Q: The target is a PEP-CTERM protein-sorting domain-containing protein from Geomonas.

Target sequence: MRAIWAGILTATLMLGATGIAGATVYTSTTDLDRILFGTGKISWQQEMPGDFTMPYDTVNSAKLTIYSNFVNGGNDYVQVESNFVGTLKNDTGWVWFWNPMESTKFDVASSITAPWGQGHPLDISLFYDERGCLDFLYLDKSVFCLNYNNQAAPVPEPGTMLLLGLGLAGIAIYGKRRRNEA

Starting minibinder sequence: DPPSFFFLYFFRASKKYKKLYPKEVEKKSPFETMFDVEAWAMSIFAKLMEKKKREGLNEFTPKDMMDFLDSQ

Predicted starting complex, target first:
Amino acid sequence: MRAIWAGILTATLMLGATGIAGATVYTSTTDLDRILFGTGKISWQQEMPGDFTMPYDTVNSAKLTIYSNFVNGGNDYVQVESNFVGTLKNDTGWVWFWNPMESTKFDVASSITAPWGQGHPLDISLFYDERGCLDFLYLDKSVFCLNYNNQAAPVPEPGTMLLLGLGLAGIAIYGKRRRNEA
Amino acid sequence: DPPSFFFLYFFRASKKYKKLYPKEVEKKSPFETMFDVEAWAMSIFAKLMEKKKREGLNEFTPKDMMDFLDSQ
């Protein structure tokens, strides 16, 4: 009876531990609110979850969405960490006093590499080229979405604890028998 | 969605233009006045861009632009 209950408890703990480690979705938004012109560079950071670290954790997906207006010419390049990930999407030509916000989505998973320290922010740069007469862009905000798996802290294997316990119990029983024979 | 910055900018520029140049507004249709406001507002926007370029800067905020409009 006790050995059966111990086996059930051990199996339950193992199943419970493996079942707890699931994917986590984290979102951070950075407000930018800038009118940019000429040729230049603007840099900012996206917050990363404090419990995310590599190589222990796994990135399932990582997306960056930049909200902007008045982008044209395809000369506004986005860099995430050391990787150029693309350019901002061109606007479709609305009048300057009313223009819907455009969004540009980037896959940035390849920019998140080991080693990655806990809480280390994601570095973003926009290299803009708005050299035309009255040429400018509005940079509103940047939204980062990370889907990742946390690796649980190492725990002793339930089987190792069971084998140790059974071994100690066996040594005690065997030692008692030897004294009685003796 | 909130109105875009440029809609708000144009609206404020229109109010100020009509206060500064009431006789020009009286001479023209509302449609003609709208084009005059647009040209005037864009000239002020261009003045701020040029001012920033002379300072060696490539950026400003919507607040900077509204403050500059108010100073004109």

A: All structures and binding effects here are computed predictions, not measurements.

Q: With the starting design as the parent, what does Val25→Lys do?

A: The predicted effect is neutral. Position 25 lies in the binder's second helix, where neither valine nor lysine makes lasting contact with the target, so the added charge has no obvious partner. The parent keeps valine.

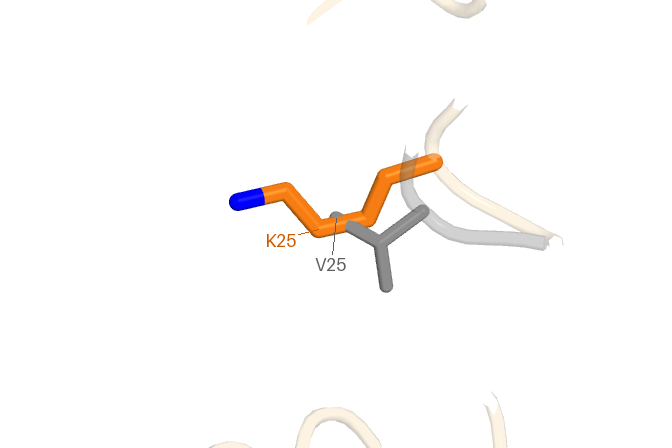
Val25→Lys, with the old binder overlaid on the new pose, the old side chain gray and the new one orange; target residues, blue in close-ups, are too distant to appear. In every panel, a dashed line is a polar contact in that particular model; the discussion ignores those that don't recur across predictions.

Q: What about Leu57→Pro, in a binder loop?

A: This change is expected to reduce affinity, and it is dropped. Both residues only graze target Phe37, so their own contacts explain little. Next door, binder Asn58 gains packing against Phe37 but loses its side-chain hydrogen bond to that residue's backbone and its packing against target Tyr128. Proline restricts the backbone and may hold the loop in a less suitable shape.

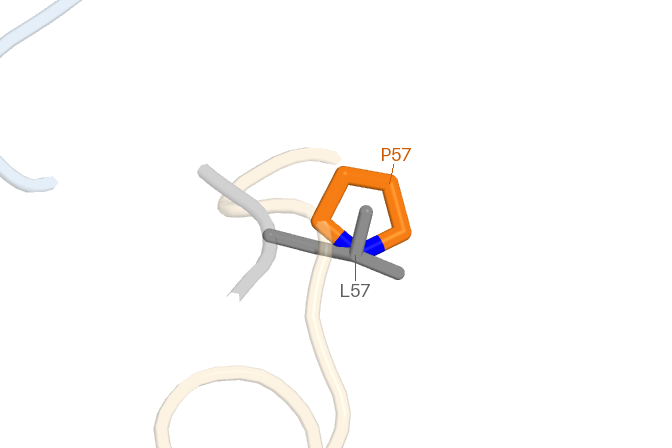
Leu57→Pro, with no target residue near enough to be drawn.

Q: How does Asn58→Met fare?

A: The predicted effect is negative. In this loop, asparagine hydrogen bonds to the backbone of target Phe37 through both its main chain and its side chain, and also bonds to and rests against target Tyr128. Methionine keeps the main-chain bond to Phe37 and lies along target Phe37, Gly38 and Thr39, but gives up the other interactions. Nonpolar packing seems a poor substitute for the amide's hydrogen bonding here, so Asn58 stays.

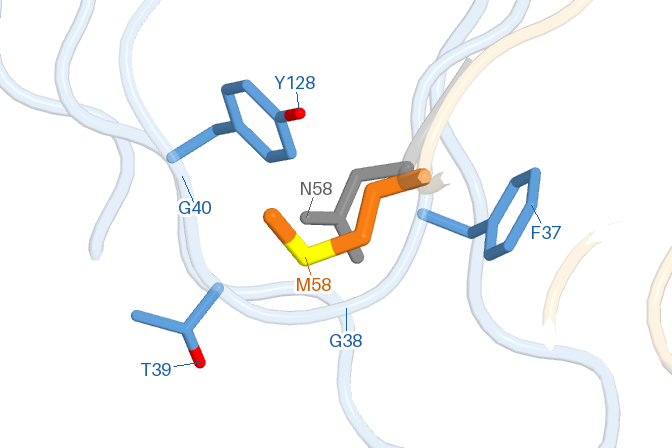
Asn58→Met beside target Phe37, Gly38, Thr39, Gly40 and Tyr128.

Q: And Met49→Val, in the binder's third helix?

A: Affinity is expected to stay about the same. Methionine reaches target Phe37 and Leu134, whereas the shorter valine reaches only Phe37. A smaller hydrophobic residue appears sufficient, but it offers no advantage and is not adopted.

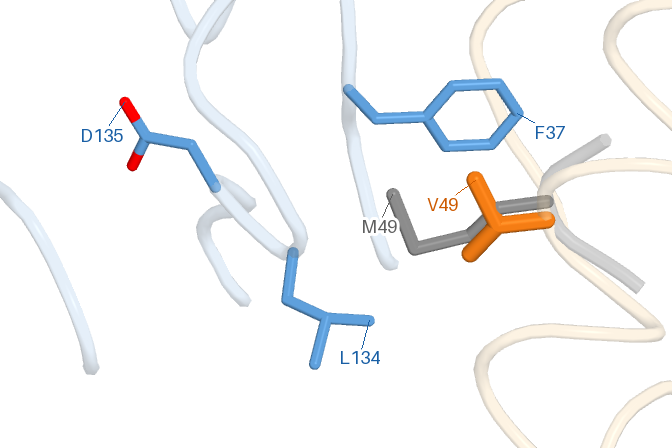
Met49→Val with target Phe37, Leu134 and Asp135.

Q: What happens with Tyr9→Glu, in the first helix?

A: This mutant is predicted to bind much like the parent. Glutamate lies against target Trp96, as tyrosine does, perhaps using the nonpolar stretch of its side chain. The aromatic ring seems dispensable, though the parent retains it.

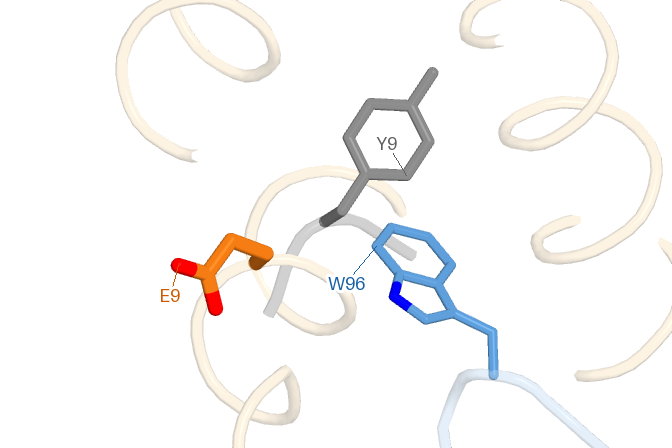
Tyr9→Glu next to target Trp96.

Q: What does Pro62→Ser do?

A: It is expected to enhance affinity. Proline, in the binder's fourth helix, sits against target Asp33 and Tyr138. Serine instead hydrogen bonds to Asp33 through both its backbone and its side chain. Proline has neither a backbone NH nor a hydroxyl, so offering these donors to an acidic residue is a likely source of the gain. Binder Asn58 also rearranges, trading its side-chain bond to the backbone of target Phe37 for bonds to target Tyr128 and the Thr39 backbone. This mutant becomes the parent.

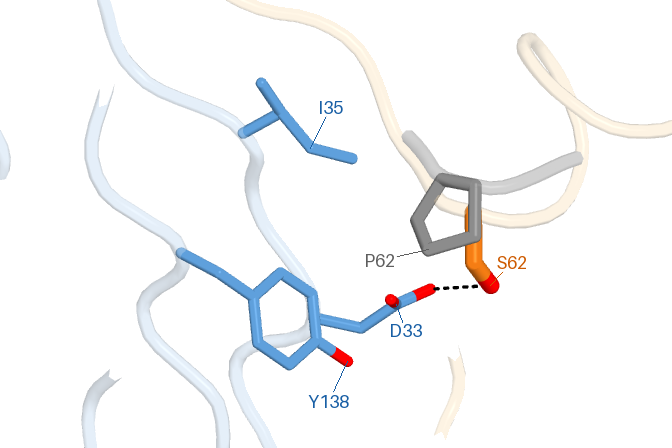
Pro62→Ser with target Asp33, Ile35 and Tyr138.

Q: With Ser62 in place, how does Lys53→Ser compare?

A: Its predicted effect is neutral. Lysine, in the third helix, leans on target Phe37, while serine hardly reaches it, which suggests that this contact contributes little. A salt bridge appears between binder Glu59 and target Arg34, without a net benefit. Lys53 stays.

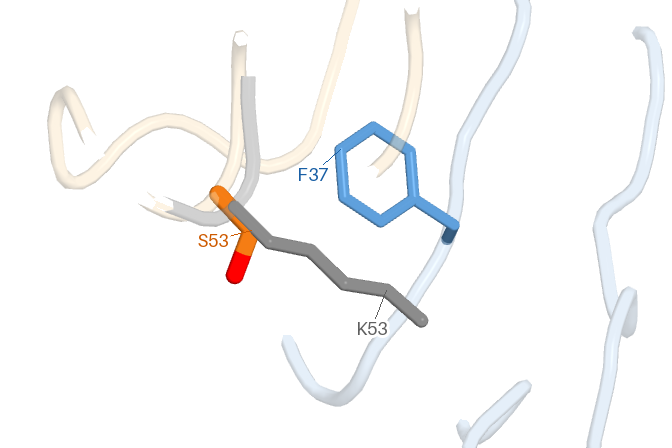
Lys53→Ser near target Phe37.

Q: And Phe10→Tyr?

A: No real shift in affinity is expected. From the first helix, phenylalanine meets target Phe97 and Trp98, and tyrosine keeps only the Phe97 contact. The added hydroxyl finds no hydrogen bond on this aromatic target loop, and the parent is unchanged.

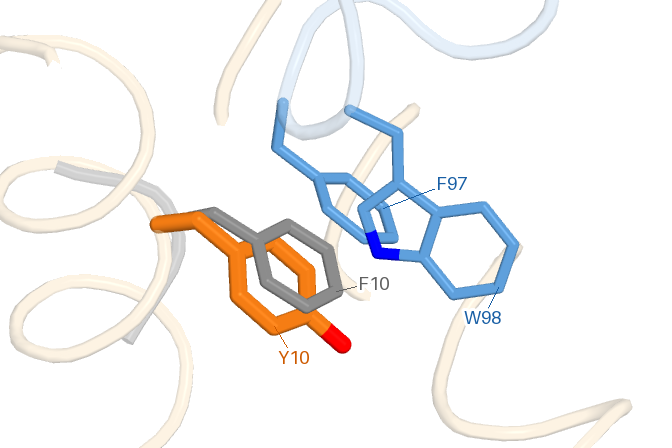
Phe10→Tyr alongside target Phe97 and Trp98.

Q: What comes of Met34→Phe, in the third helix?

A: The mutant is level with the parent in predicted affinity. Methionine has no consistent target contact, while phenylalanine settles against target Phe97. Elsewhere, binder Asn58 loses its packing against target Phe37 and a hydrogen bond to Tyr128. These differences may cancel, or the new ring contact may simply be worth little. The change is not kept.

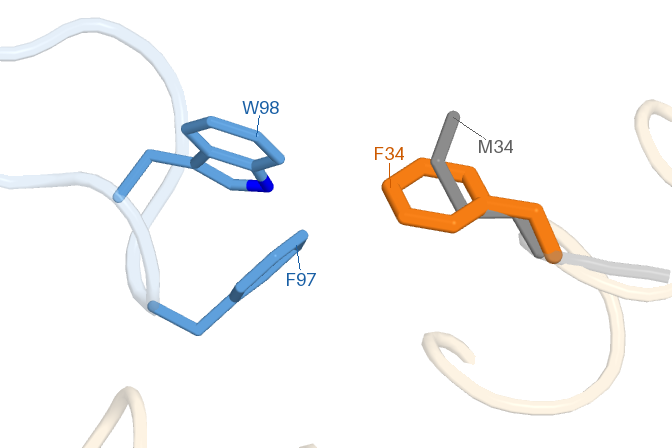
Met34→Phe with target Phe97 and Trp98.

Q: How about Leu57→Phe?

A: The predicted effect is negligible, so leucine remains. Like leucine, phenylalanine only brushes target Phe37. That fits the idea that proline's penalty at this loop position comes from its backbone constraints, since leucine itself is replaceable.

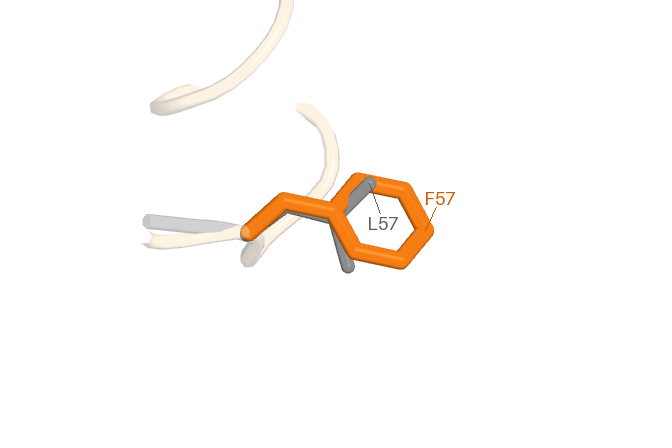
Leu57→Phe, with no target residue within drawing distance.

Q: What does Phe60→Ser do in the same loop?

A: It is expected to reduce affinity. Phenylalanine makes a backbone hydrogen bond to Ile35, in a target strand, and nestles its ring against target Ile35 and Phe37. Serine preserves the bond but loses the packing. Binder Met65 picks up a contact with Ile35, apparently too little to compensate. Covering this hydrophobic patch probably matters in its own right, and Phe60 is retained.

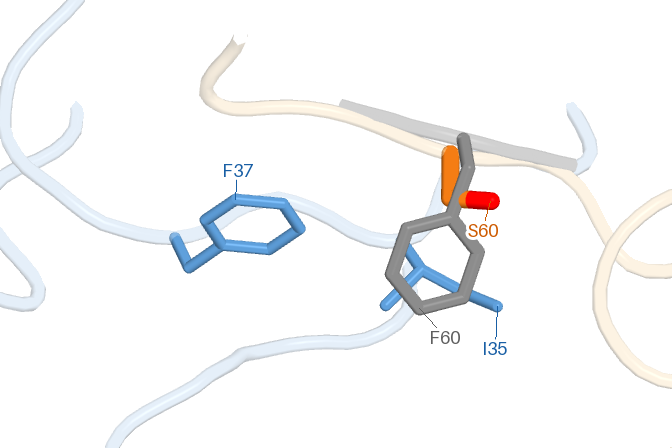
Phe60→Ser beside target Ile35 and Phe37.

Q: What is the outcome for Phe45→Met?

A: Predicted affinity is essentially unchanged. Phenylalanine, in the third helix, touches target Ile35, Trp96 and Phe136, while methionine holds on to Phe136 alone. The lost contacts seem to cost little, but the parent stays as it is.

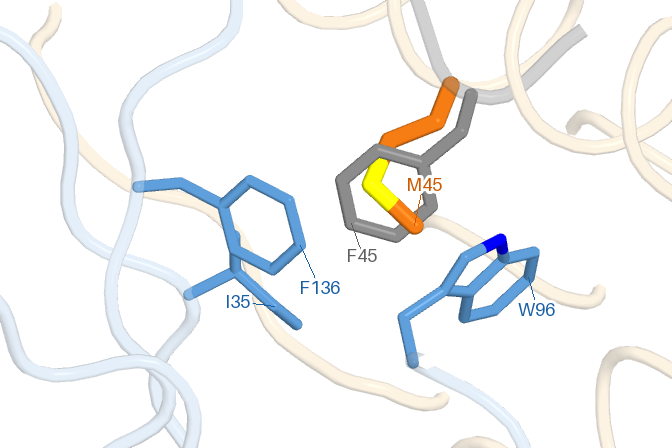
Phe45→Met among target Ile35, Trp96 and Phe136.

Q: And Lys63→Phe, in the fourth helix?

A: Here the predicted effect is neutral. Either side chain makes only glancing contact with target Asp33. Lysine has no salt bridge with it to lose, and the ring finds no hydrophobic partner on the target. Lys63 is kept.

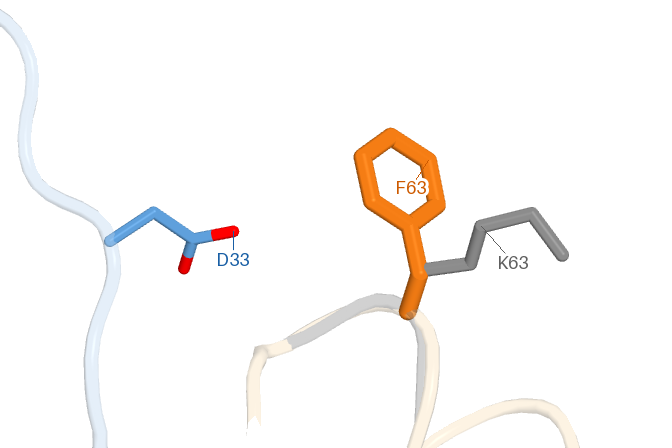
Lys63→Phe near target Asp33.

Q: How does Phe45→Asp turn out?

A: It is expected to leave affinity about where it is. Aspartate loses the ring's packing against target Ile35, Trp96 and Phe136, and merely skims the latter two. A charge beside such a hydrophobic surface would usually be costly, so its contacts don't explain the result. Neighbours may compensate, as binder Ala41 now meets Trp96 and binder Met65 meets Ile35. The parent keeps phenylalanine.

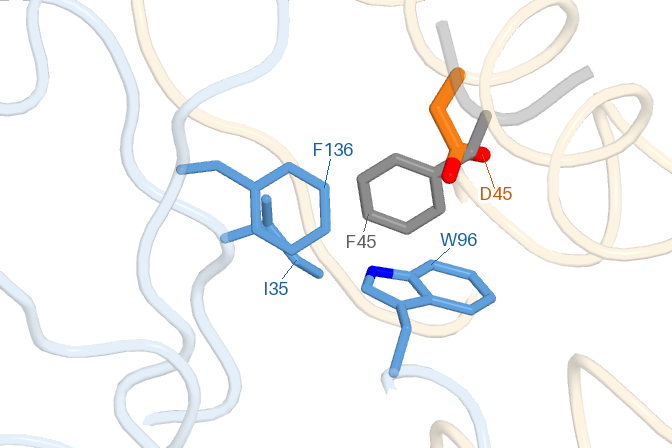
Phe45→Asp with target Ile35, Trp96 and Phe136.

Q: What about Met49→Phe?

A: The predicted effect is negative, and methionine stays. In this parent it contacts target Phe37, Leu134 and Phe136, whereas phenylalanine contacts Phe37 and Leu134. Since valine also sheds a contact without penalty in the starting design, lost packing is an unconvincing explanation by itself. More plausibly, the bulky, rigid ring fits this space poorly.

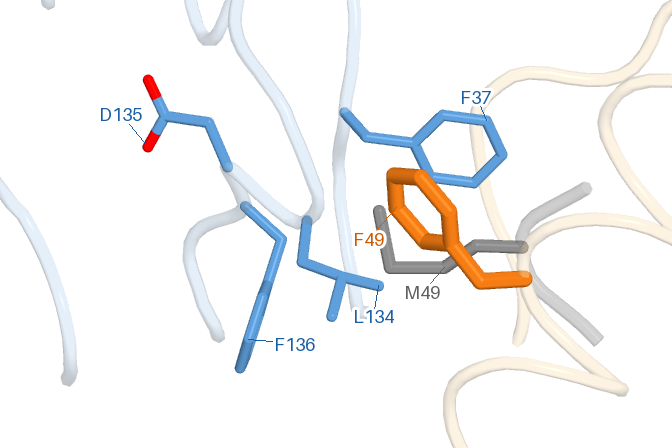
Met49→Phe with target Phe37, Leu134, Asp135 and Phe136.

Q: What does Phe5→Pro do?

A: This change is expected to enhance affinity, and the mutant becomes the parent. Near the start of the first helix, phenylalanine makes only faint contact with target Ile35 and Tyr138. Proline sits against Tyr138, and neighbouring binder Phe6 gains contact with Ile35. Proline often suits a helix's first turn and stacks well on aromatic rings, which may let this end seat more closely. The salt bridge from binder Glu59 to target Arg34 also forms, but it appears in neutral and unfavorable mutants too, so it is unlikely to explain the gain.

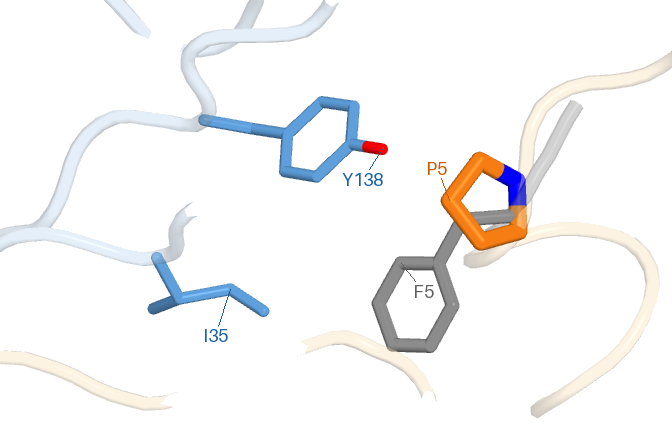
Phe5→Pro beside target Ile35 and Tyr138.

Q: Which design is best overall?

A: The one carrying Phe5→Pro/Pro62→Ser. Its predicted binding is far better than the starting design's, and its interface is modelled with confidence.

Final sequence: DPPSPFFLYFFRASKKYKKLYPKEVEKKSPFETMFDVEAWAMSIFAKLMEKKKREGLNEFTSKDMMDFLDSQ

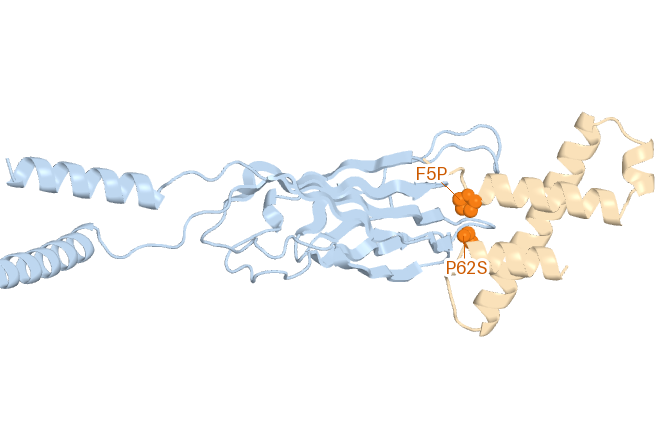
The whole final complex, with the target pale blue, the binder pale orange and the Phe5→Pro/Pro62→Ser side chains as orange spheres.

Q: What does this target want from a binder?

A: The predictions favor a binder segment that hydrogen bonds along target residues Asp33 to Thr39 while covering the hydrophobic side chains there. That means asparagine at binder position 58 for polar contacts with the target backbone and Tyr128, a large hydrophobic residue such as phenylalanine at 60 over Ile35 and Phe37, and a small hydrogen-bond donor such as serine at 62 facing Asp33. They also favor proline at 5 against target Tyr138, and a nonaromatic hydrophobic residue at 49 against Phe37.

Binder Phe6, Phe7 and Met42 cover further hydrophobic surface, though no mutant tests them. Positions 9, 10, 34, 45 and 53 accept the replacements tried even as contacts come and go, so a visible contact need not be an important one. Positions 25 and 63, with little or no contact, are also tolerant. The predictions disfavor proline at 57, methionine at 58, shrinking 60 to serine, and a bulky ring at 49.